# Tuning a nanobody against a Bacillales thioesterase domain-containing protein

A loop glutamate on the target, a thioesterase domain-containing protein from Bacillales, sits cradled by a leucine-rich stretch of the starting nanobody. Most of the remaining site lies along the target's strands.

Target sequence: MFIKQALDEFLGFEYTRLNETQVQLRLPVQDLFVNSAGVIHGGVISSLADVAMSNLIPATGNGIQQALTVDLNVSFLKAATGEYLIAHAKIEKQGRTLIHTECEIFNDKEELVAKSRAILFRKV

Starting nanobody: QLQLVESGGGLVQAGGSLRLSCTASGSRGILGWFRQGPGKEREFVAYILPLGLLTYYADSVKGRFTISRDNAKNTLYLQMNSLKSEDTAVYYCAALNLGRGDGAVWGKGTRVTVSS

Predicted complex (target, then binder):
Amino acid sequence: MFIKQALDEFLGFEYTRLNETQVQLRLPVQDLFVNSAGVIHGGVISSLADVAMSNLIPATGNGIQQALTVDLNVSFLKAATGEYLIAHAKIEKQGRTLIHTECEIFNDKEELVAKSRAILFRKV
Amino acid sequence: QLQLVESGGGLVQAGGSLRLSCTASGSRGILGWFRQGPGKEREFVAYILPLGLLTYYADSVKGRFTISRDNAKNTLYLQMNSLKSEDTAVYYCAALNLGRGDGAVWGKGTRVTVSS
């Protein structure tokens, strides 16, 4: 089950759960995502990374997330342009309470535009 | 209308090789292979981005399997080398990200049996 929340629905993510430790997201680029320089806004890229890594932990049957992001680092490696972005997220290390995750983000030319890592805190 | 038809499965000895094909008519998106072994859930094997430049693999097959695509022929391939008995499964071709939310289309599968 994927996390359901209004911001994610507004952004328009397309989801695939690959296995218990990997998810893939596609984000079609909307005009409002693009800044005055013609580049996809870093905040949108950061949201894609966060949502991709957060969905590594399945949501409840009602779409409620079961872990919270407590650290998010995004390195912007290339000016992001194109009609969509692809995120591939995976669990790096899973403890009882903390989950270490990573994510790679590509544009529609299949160029790496960002790398990210996050630490998720598992809710009780 | 998107249709996925797999072929190339069969019986092979451990250490051997097989090549799977999938005709993915109507898809220009992300394509992948999944598999379901006896008594197991369906699991990810590999996917390839639309231009064919980037691939991702499950850890269990990395270095042994190669995914590729020929966009002119609308065909997806999986070259499987150094096969192990744990690779025995029904292999499914998939088209991913077909709409908002979780939108994937699956083929009917092709059986691969690896004998010791």

All structures and outcomes here are computed, so experiments might tell a different story. Numbering is sequential along each chain and follows no antibody scheme.

The glutamate is E110, and binder L51, L53 and L54 meet it through backbone hydrogen bonds. Binder Y47 and Y56 lie against target H88, while binder residues 96 to 101 approach target Y15, T16 and their neighbors. Each variant mutates the parent sequence, meaning the best binder so far, and replaces it only by ranking higher.

## 1. What does G52K + G101D do?

Computed binding goes down sharply. Binder G52 only grazes target E110, while G101 hydrogen-bonds to target Y15, backbone to backbone. The variant cannot be placed reliably. A side chain may disturb that close backbone approach, but either mutation could be responsible.

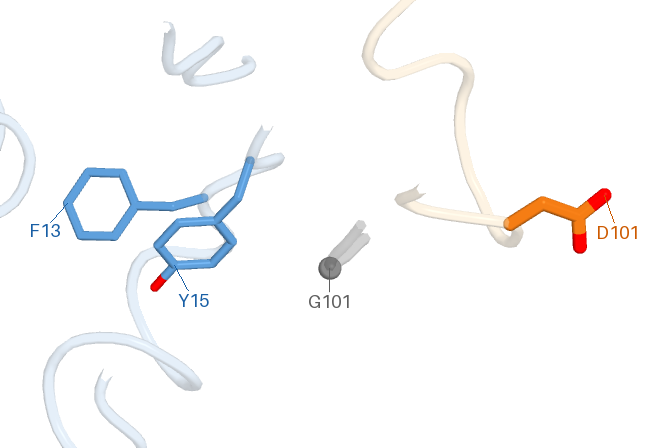
G101D laid onto the parent's pose near target F13 and Y15, with the old residue gray, the new one orange and the target's residues blue. In every panel, a dashed line is a polar contact in that particular model; the discussion ignores those that don't recur across predictions.

## 2. How does L49D + L53A + L96R fare?

It ranks far lower. In the parent, L49 and L53 rest against target E110, and L96 against target T16. No dependable pose emerges, though aspartate beside glutamate suggests repulsion as one cause.

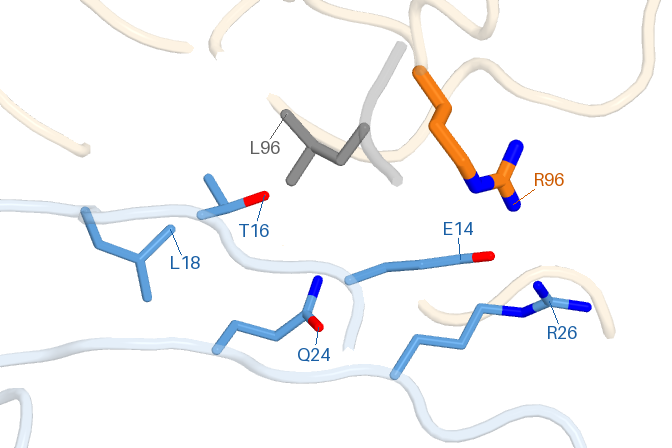
L96R overlaid on the parent's pose, near target T16, Q24 and R26.

## 3. What follows from P50V + N97G?

The variant is predicted to bind much worse, and its placement is uncertain. Binder P50 hardly meets the target, but N97 hydrogen-bonds to target T16 and Q24 and leans on R26. Glycine lacks asparagine's amide, and losing proline may also loosen a loop.

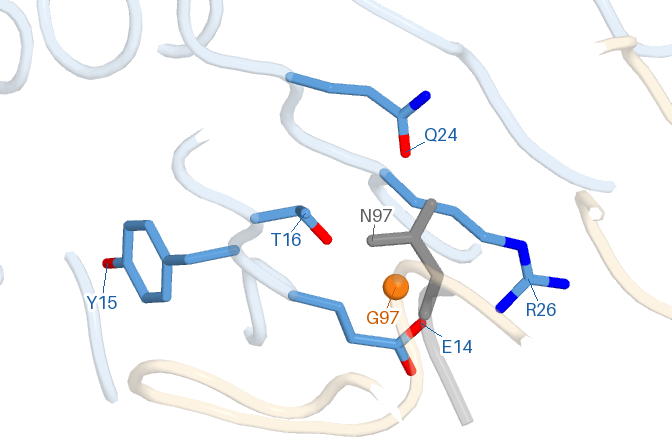
N97G with target T16, Q24 and R26.

## 4. What about Y47K + L49E + N97D?

The modelled interaction gets much weaker, leaving no trustworthy pose. Binder Y47 normally lies across target L18, Q24 and H88, hydrogen-bonding to the histidine. Charges replace this ring, the leucine beside target E110 and the neutral amide at 97, and each may be costly to bury.

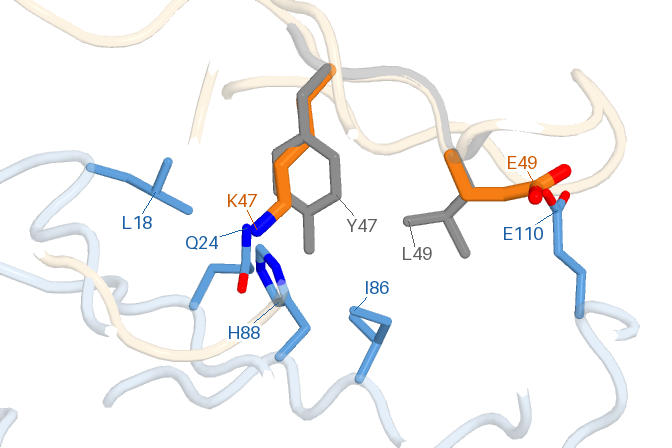
Y47K + L49E overlaid on the parent's pose, near target L18, H88 and E110.

## 5. What does N97I do alone?

It is expected to reduce affinity greatly. Isoleucine is close to asparagine in size, but its side chain cannot hydrogen-bond to target T16 or Q24. Those bonds probably matter, although there is no reliable structure to inspect.

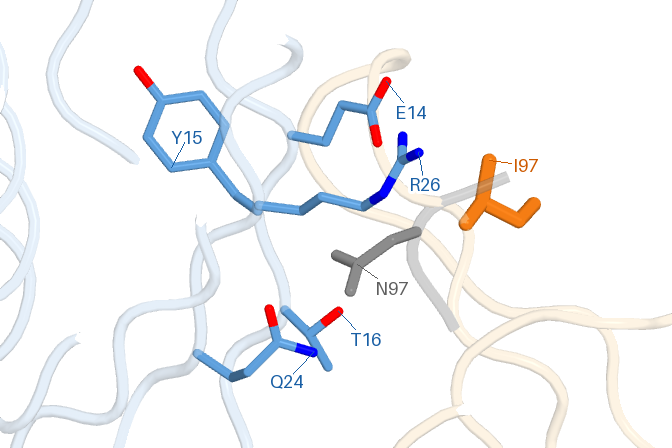
N97I overlaid on the parent's pose, near target T16, Q24 and R26.

## 6. How does Y47F + L51D + D102S compare?

It ranks far lower, with no settled pose. Binder Y47 loses its hydroxyl near target H88, an acid replaces the leucine against target K109 and E110, and the residue touching target F2 shrinks. Their effects cannot be separated.

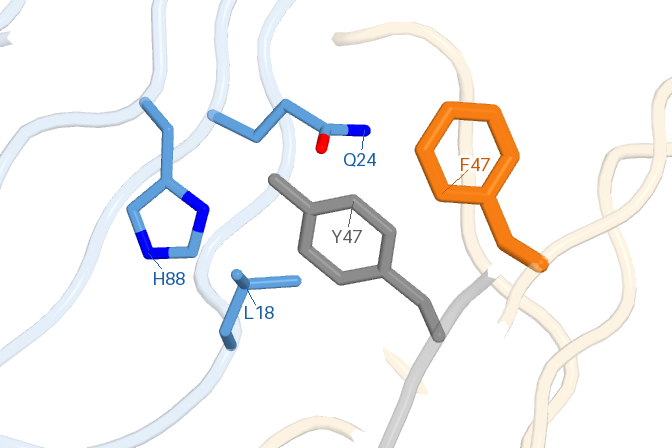
Y47F with target L18, Q24 and H88.

## 7. What happens with L49G?

Computed binding goes up, and this becomes the parent sequence. Glycine gives up most of leucine's contact with target E110, while binder L54 gains contact with target I86. Removing bulk may let the neighboring loop settle differently.

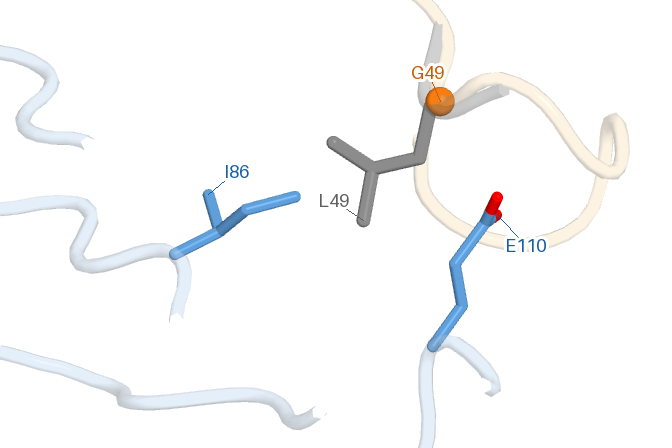
L49G with target I86 and E110.

## 8. What does Y56F + A104R bring?

This pair is predicted to bind much worse. Binder Y56 sits against target H88 and F106 and hydrogen-bonds to target E104, whereas binder A104 has no lasting contact. Phenylalanine cannot make that bond, but without a credible pose the cause stays open.

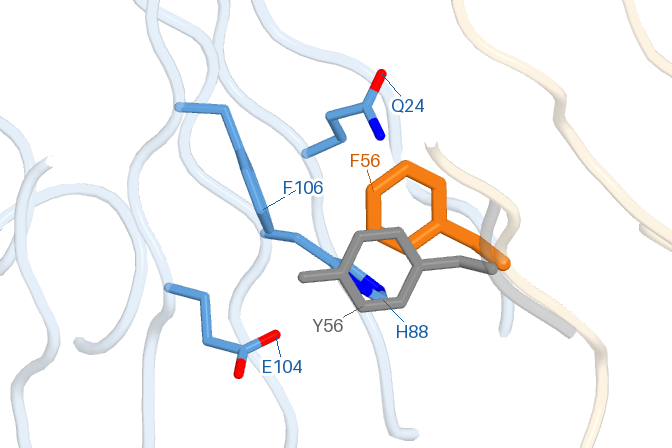
Y56F with target H88, E104 and F106.

## 9. How does G29H + G49L + A104R fare?

The modelled interaction gets stronger, and all three mutations carry forward. Binder R104 reaches target T16, which alanine does not, and the restored L49 meets target E110 again. Position 29 still makes no steady contact.

Elsewhere, binder N97 gains target E14, while binder L54, R100 and D102 ease away from target I86, G12 and F2, respectively. Arginine's reach may help, but no single mutation can take the credit.

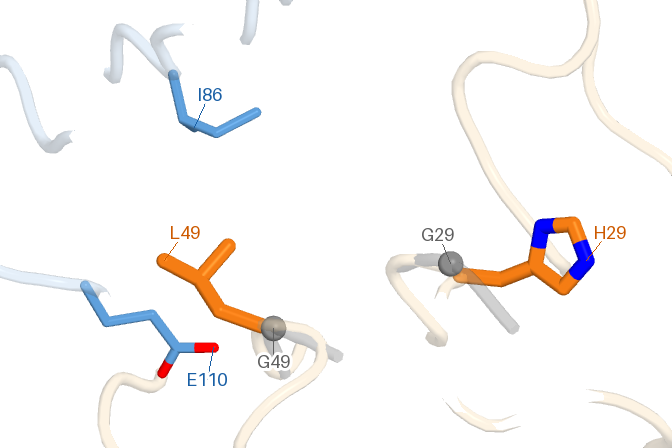
G49L + G29H with target I86 and E110.

## 10. What comes of G52L + L54H?

Computed binding goes down steeply. Binder L52 gains packing and a backbone hydrogen bond with target E110, which glycine only brushes. However, H54 loses both of those interactions and keeps only target F106, and binder K62 comes near the like-charged target K90. The losses apparently outweigh the gains.

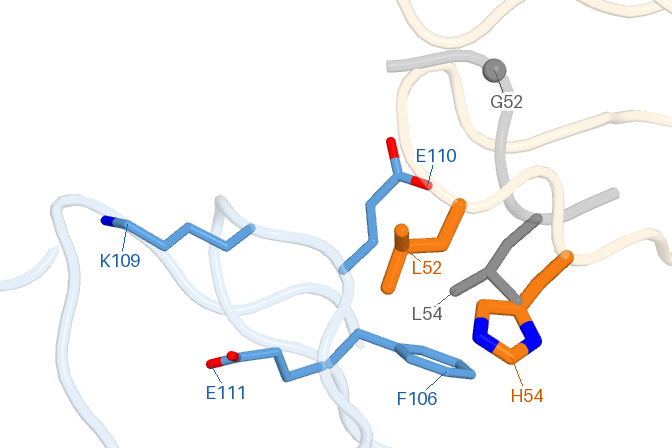
L54H + G52L with target F106, K109 and E110.

## 11. What about L49G + D102Q?

The variant ranks far lower. Binder G49 again scarcely reaches target E110, and Q102 loses aspartate's faint contacts with target F2 and Y15. Binder L96 and R104 both leave target T16. Since L49G helps in variant 7, suspicion falls on D102Q, though the parent now differs.

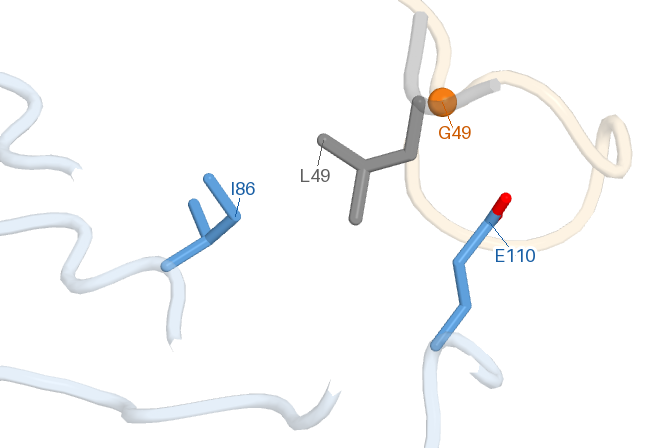
L49G with target I86 and E110.

## 12. What does L53Y + R100E do?

It is expected to reduce affinity substantially. Binder Y53 keeps leucine's contacts with target E110, but E100 loses arginine's hydrogen bond to the backbone of target E9. That loss is the likelier cause, since a carboxylate cannot replace arginine as a donor.

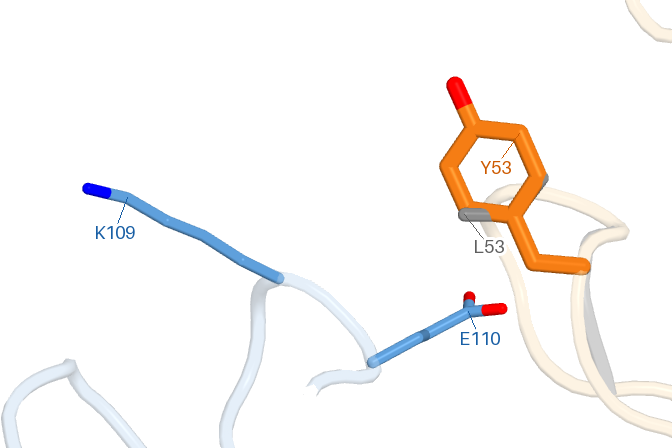
L53Y with target K109 and E110.

## 13. How does R28K + R100N compare?

The modelled interaction gets far weaker. Neither residue at binder position 28 holds on to the target. Binder N100 skims target G12, F13 and E14 and misses the E9 backbone, suggesting that arginine's length matters too.

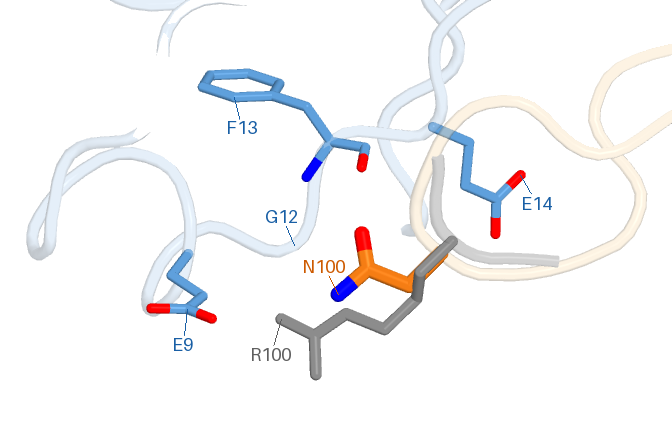
R100N with target E9, G12, F13 and E14.

## 14. What happens with L96K?

It is predicted to bind much worse. Lysine trades leucine's packing against target T16 for a hydrogen bond to the target Y15 backbone. Meanwhile, binder I30 loses target I86 and binder Y47 loses target H88, so the new bond seems to come at the expense of the wider fit.

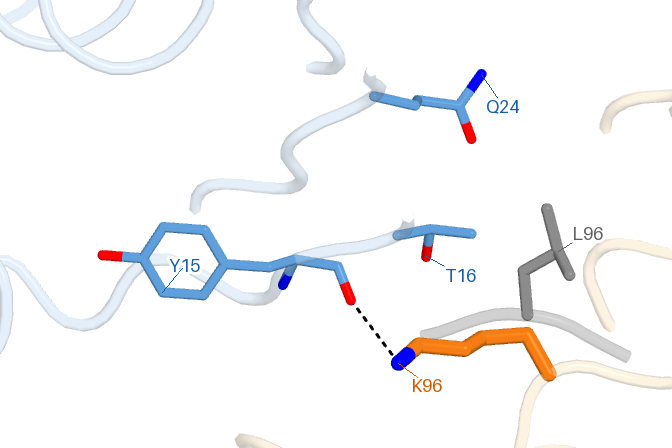
L96K with target Y15, T16 and Q24.

## 15. What does D102Q do alone?

Computed binding goes far down, so this mutation could account for variant 11. Locally, only light contacts with target F2 and Y15 disappear. Farther away, binder L51, L96 and N97 lose their packing against target K109, T16 and E14, respectively, and binder K62 approaches target K90. Aspartate may help shape its loop, which its direct contacts would not reveal.

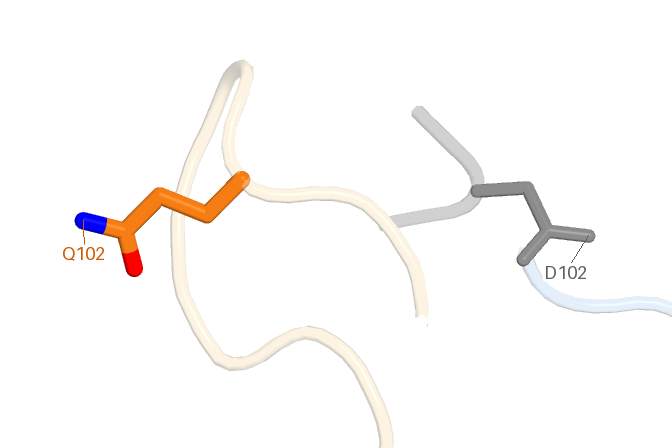
D102Q, with the parent binder laid onto the variant's pose and no target residue close enough to draw.

## 16. What follows from L49W + L96T?

This variant ranks much lower and has no convincing placement. Tryptophan may be too large for leucine's space beside target E110, and threonine may cover target T16 less well than leucine does.

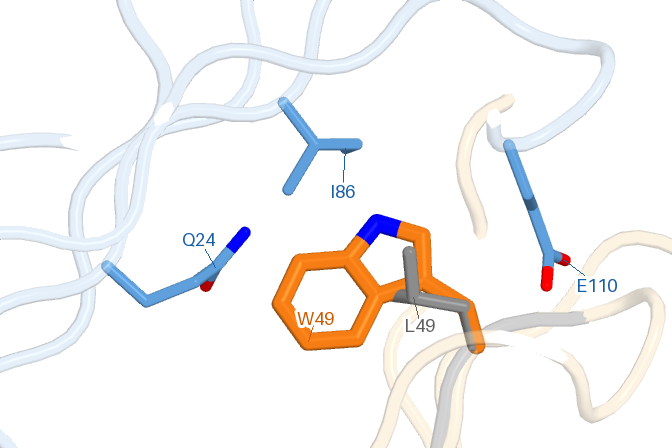
L49W overlaid on the parent's pose, near target Q24, I86 and E110.

## 17. How does L96Y fare?

It is expected to reduce affinity severely, and the pose is unresolved. With lysine also unfavorable here, the space against target T16 appears to suit a medium-sized aliphatic side chain.

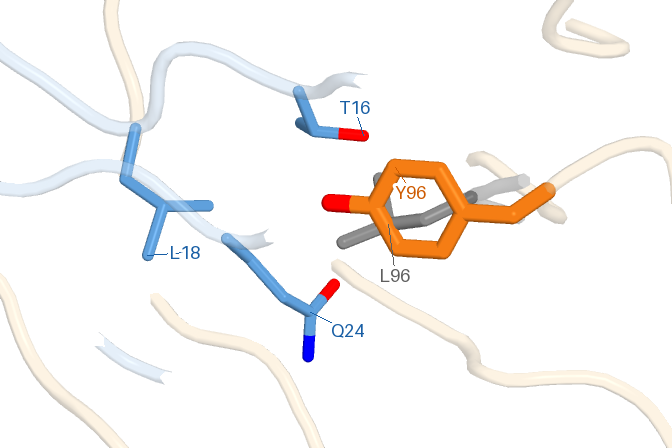
L96Y overlaid on the parent's pose, near target T16, L18 and Q24.

## 18. What does L51K + Y56F bring?

The pair is predicted to bind better, and both mutations are kept. Binder K51 retains leucine's packing against target K109 and E110, along with the backbone hydrogen bond. Binder F56 stays against target H88 and F106 but loses the bond to target E104, which is evidently dispensable here. Lysine may complement the acidic target D108 and E110, but the contacts do not explain the gain.

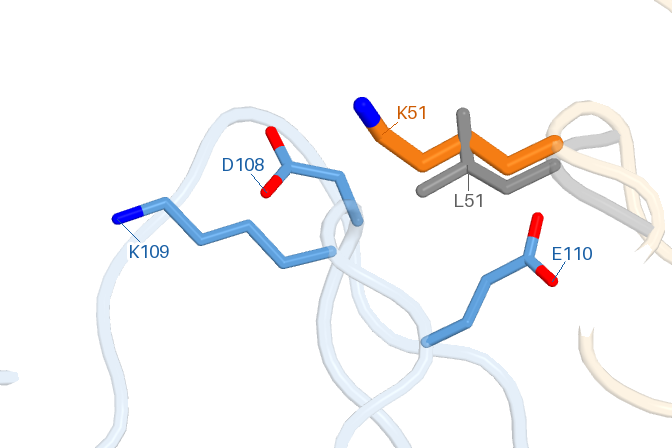
L51K with target D108, K109 and E110.

## What this target wants

Variant 18 is the best design overall. It carries G29H + L51K + Y56F + A104R relative to the start, ranks far higher and has a confidently predicted interface.

Final nanobody: QLQLVESGGGLVQAGGSLRLSCTASGSRHILGWFRQGPGKEREFVAYILPKGLLTFYADSVKGRFTISRDNAKNTLYLQMNSLKSEDTAVYYCAALNLGRGDGRVWGKGTRVTVSS

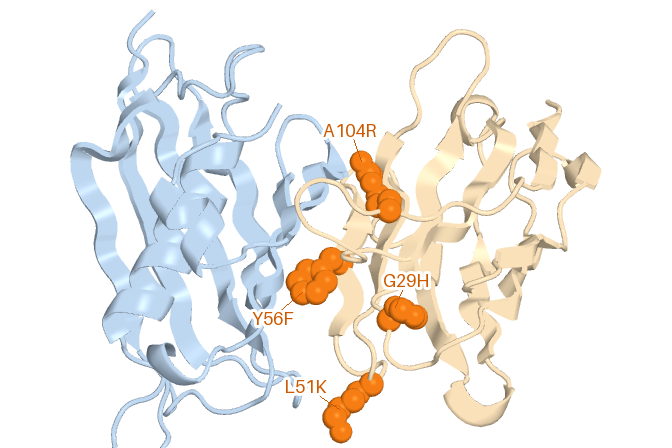
The final complex, with the target pale blue, the binder pale orange and side chains that differ from the start as orange spheres.

Around target E110, the predictions favor backbone hydrogen bonds from binder positions 51, 53 and 54, with leucine or lysine at 51 and leucine at 53 and 54. Binder position 49 accepts leucine or, in one setting, glycine. Against target H88, the favored designs keep aromatic rings: tyrosine at 47, and tyrosine or phenylalanine at 56.

Near target T16, the predictions favor a binder loop with aliphatic L96, the amide of N97, the long donor R100, compact G101 and acidic D102. Single mutations support the choices at 96, 97 and 102, while the others rest on combinations. Binder R104 adds contact here, although it, like F56, appears in both higher- and lower-ranking variants.

The predictions argue against lysine or tyrosine at 96, a hydrophobic replacement at 97 and glutamine at 102. More tentatively, they disfavor acids facing target E110, a bulky ring at 49 and shorter side chains at 100.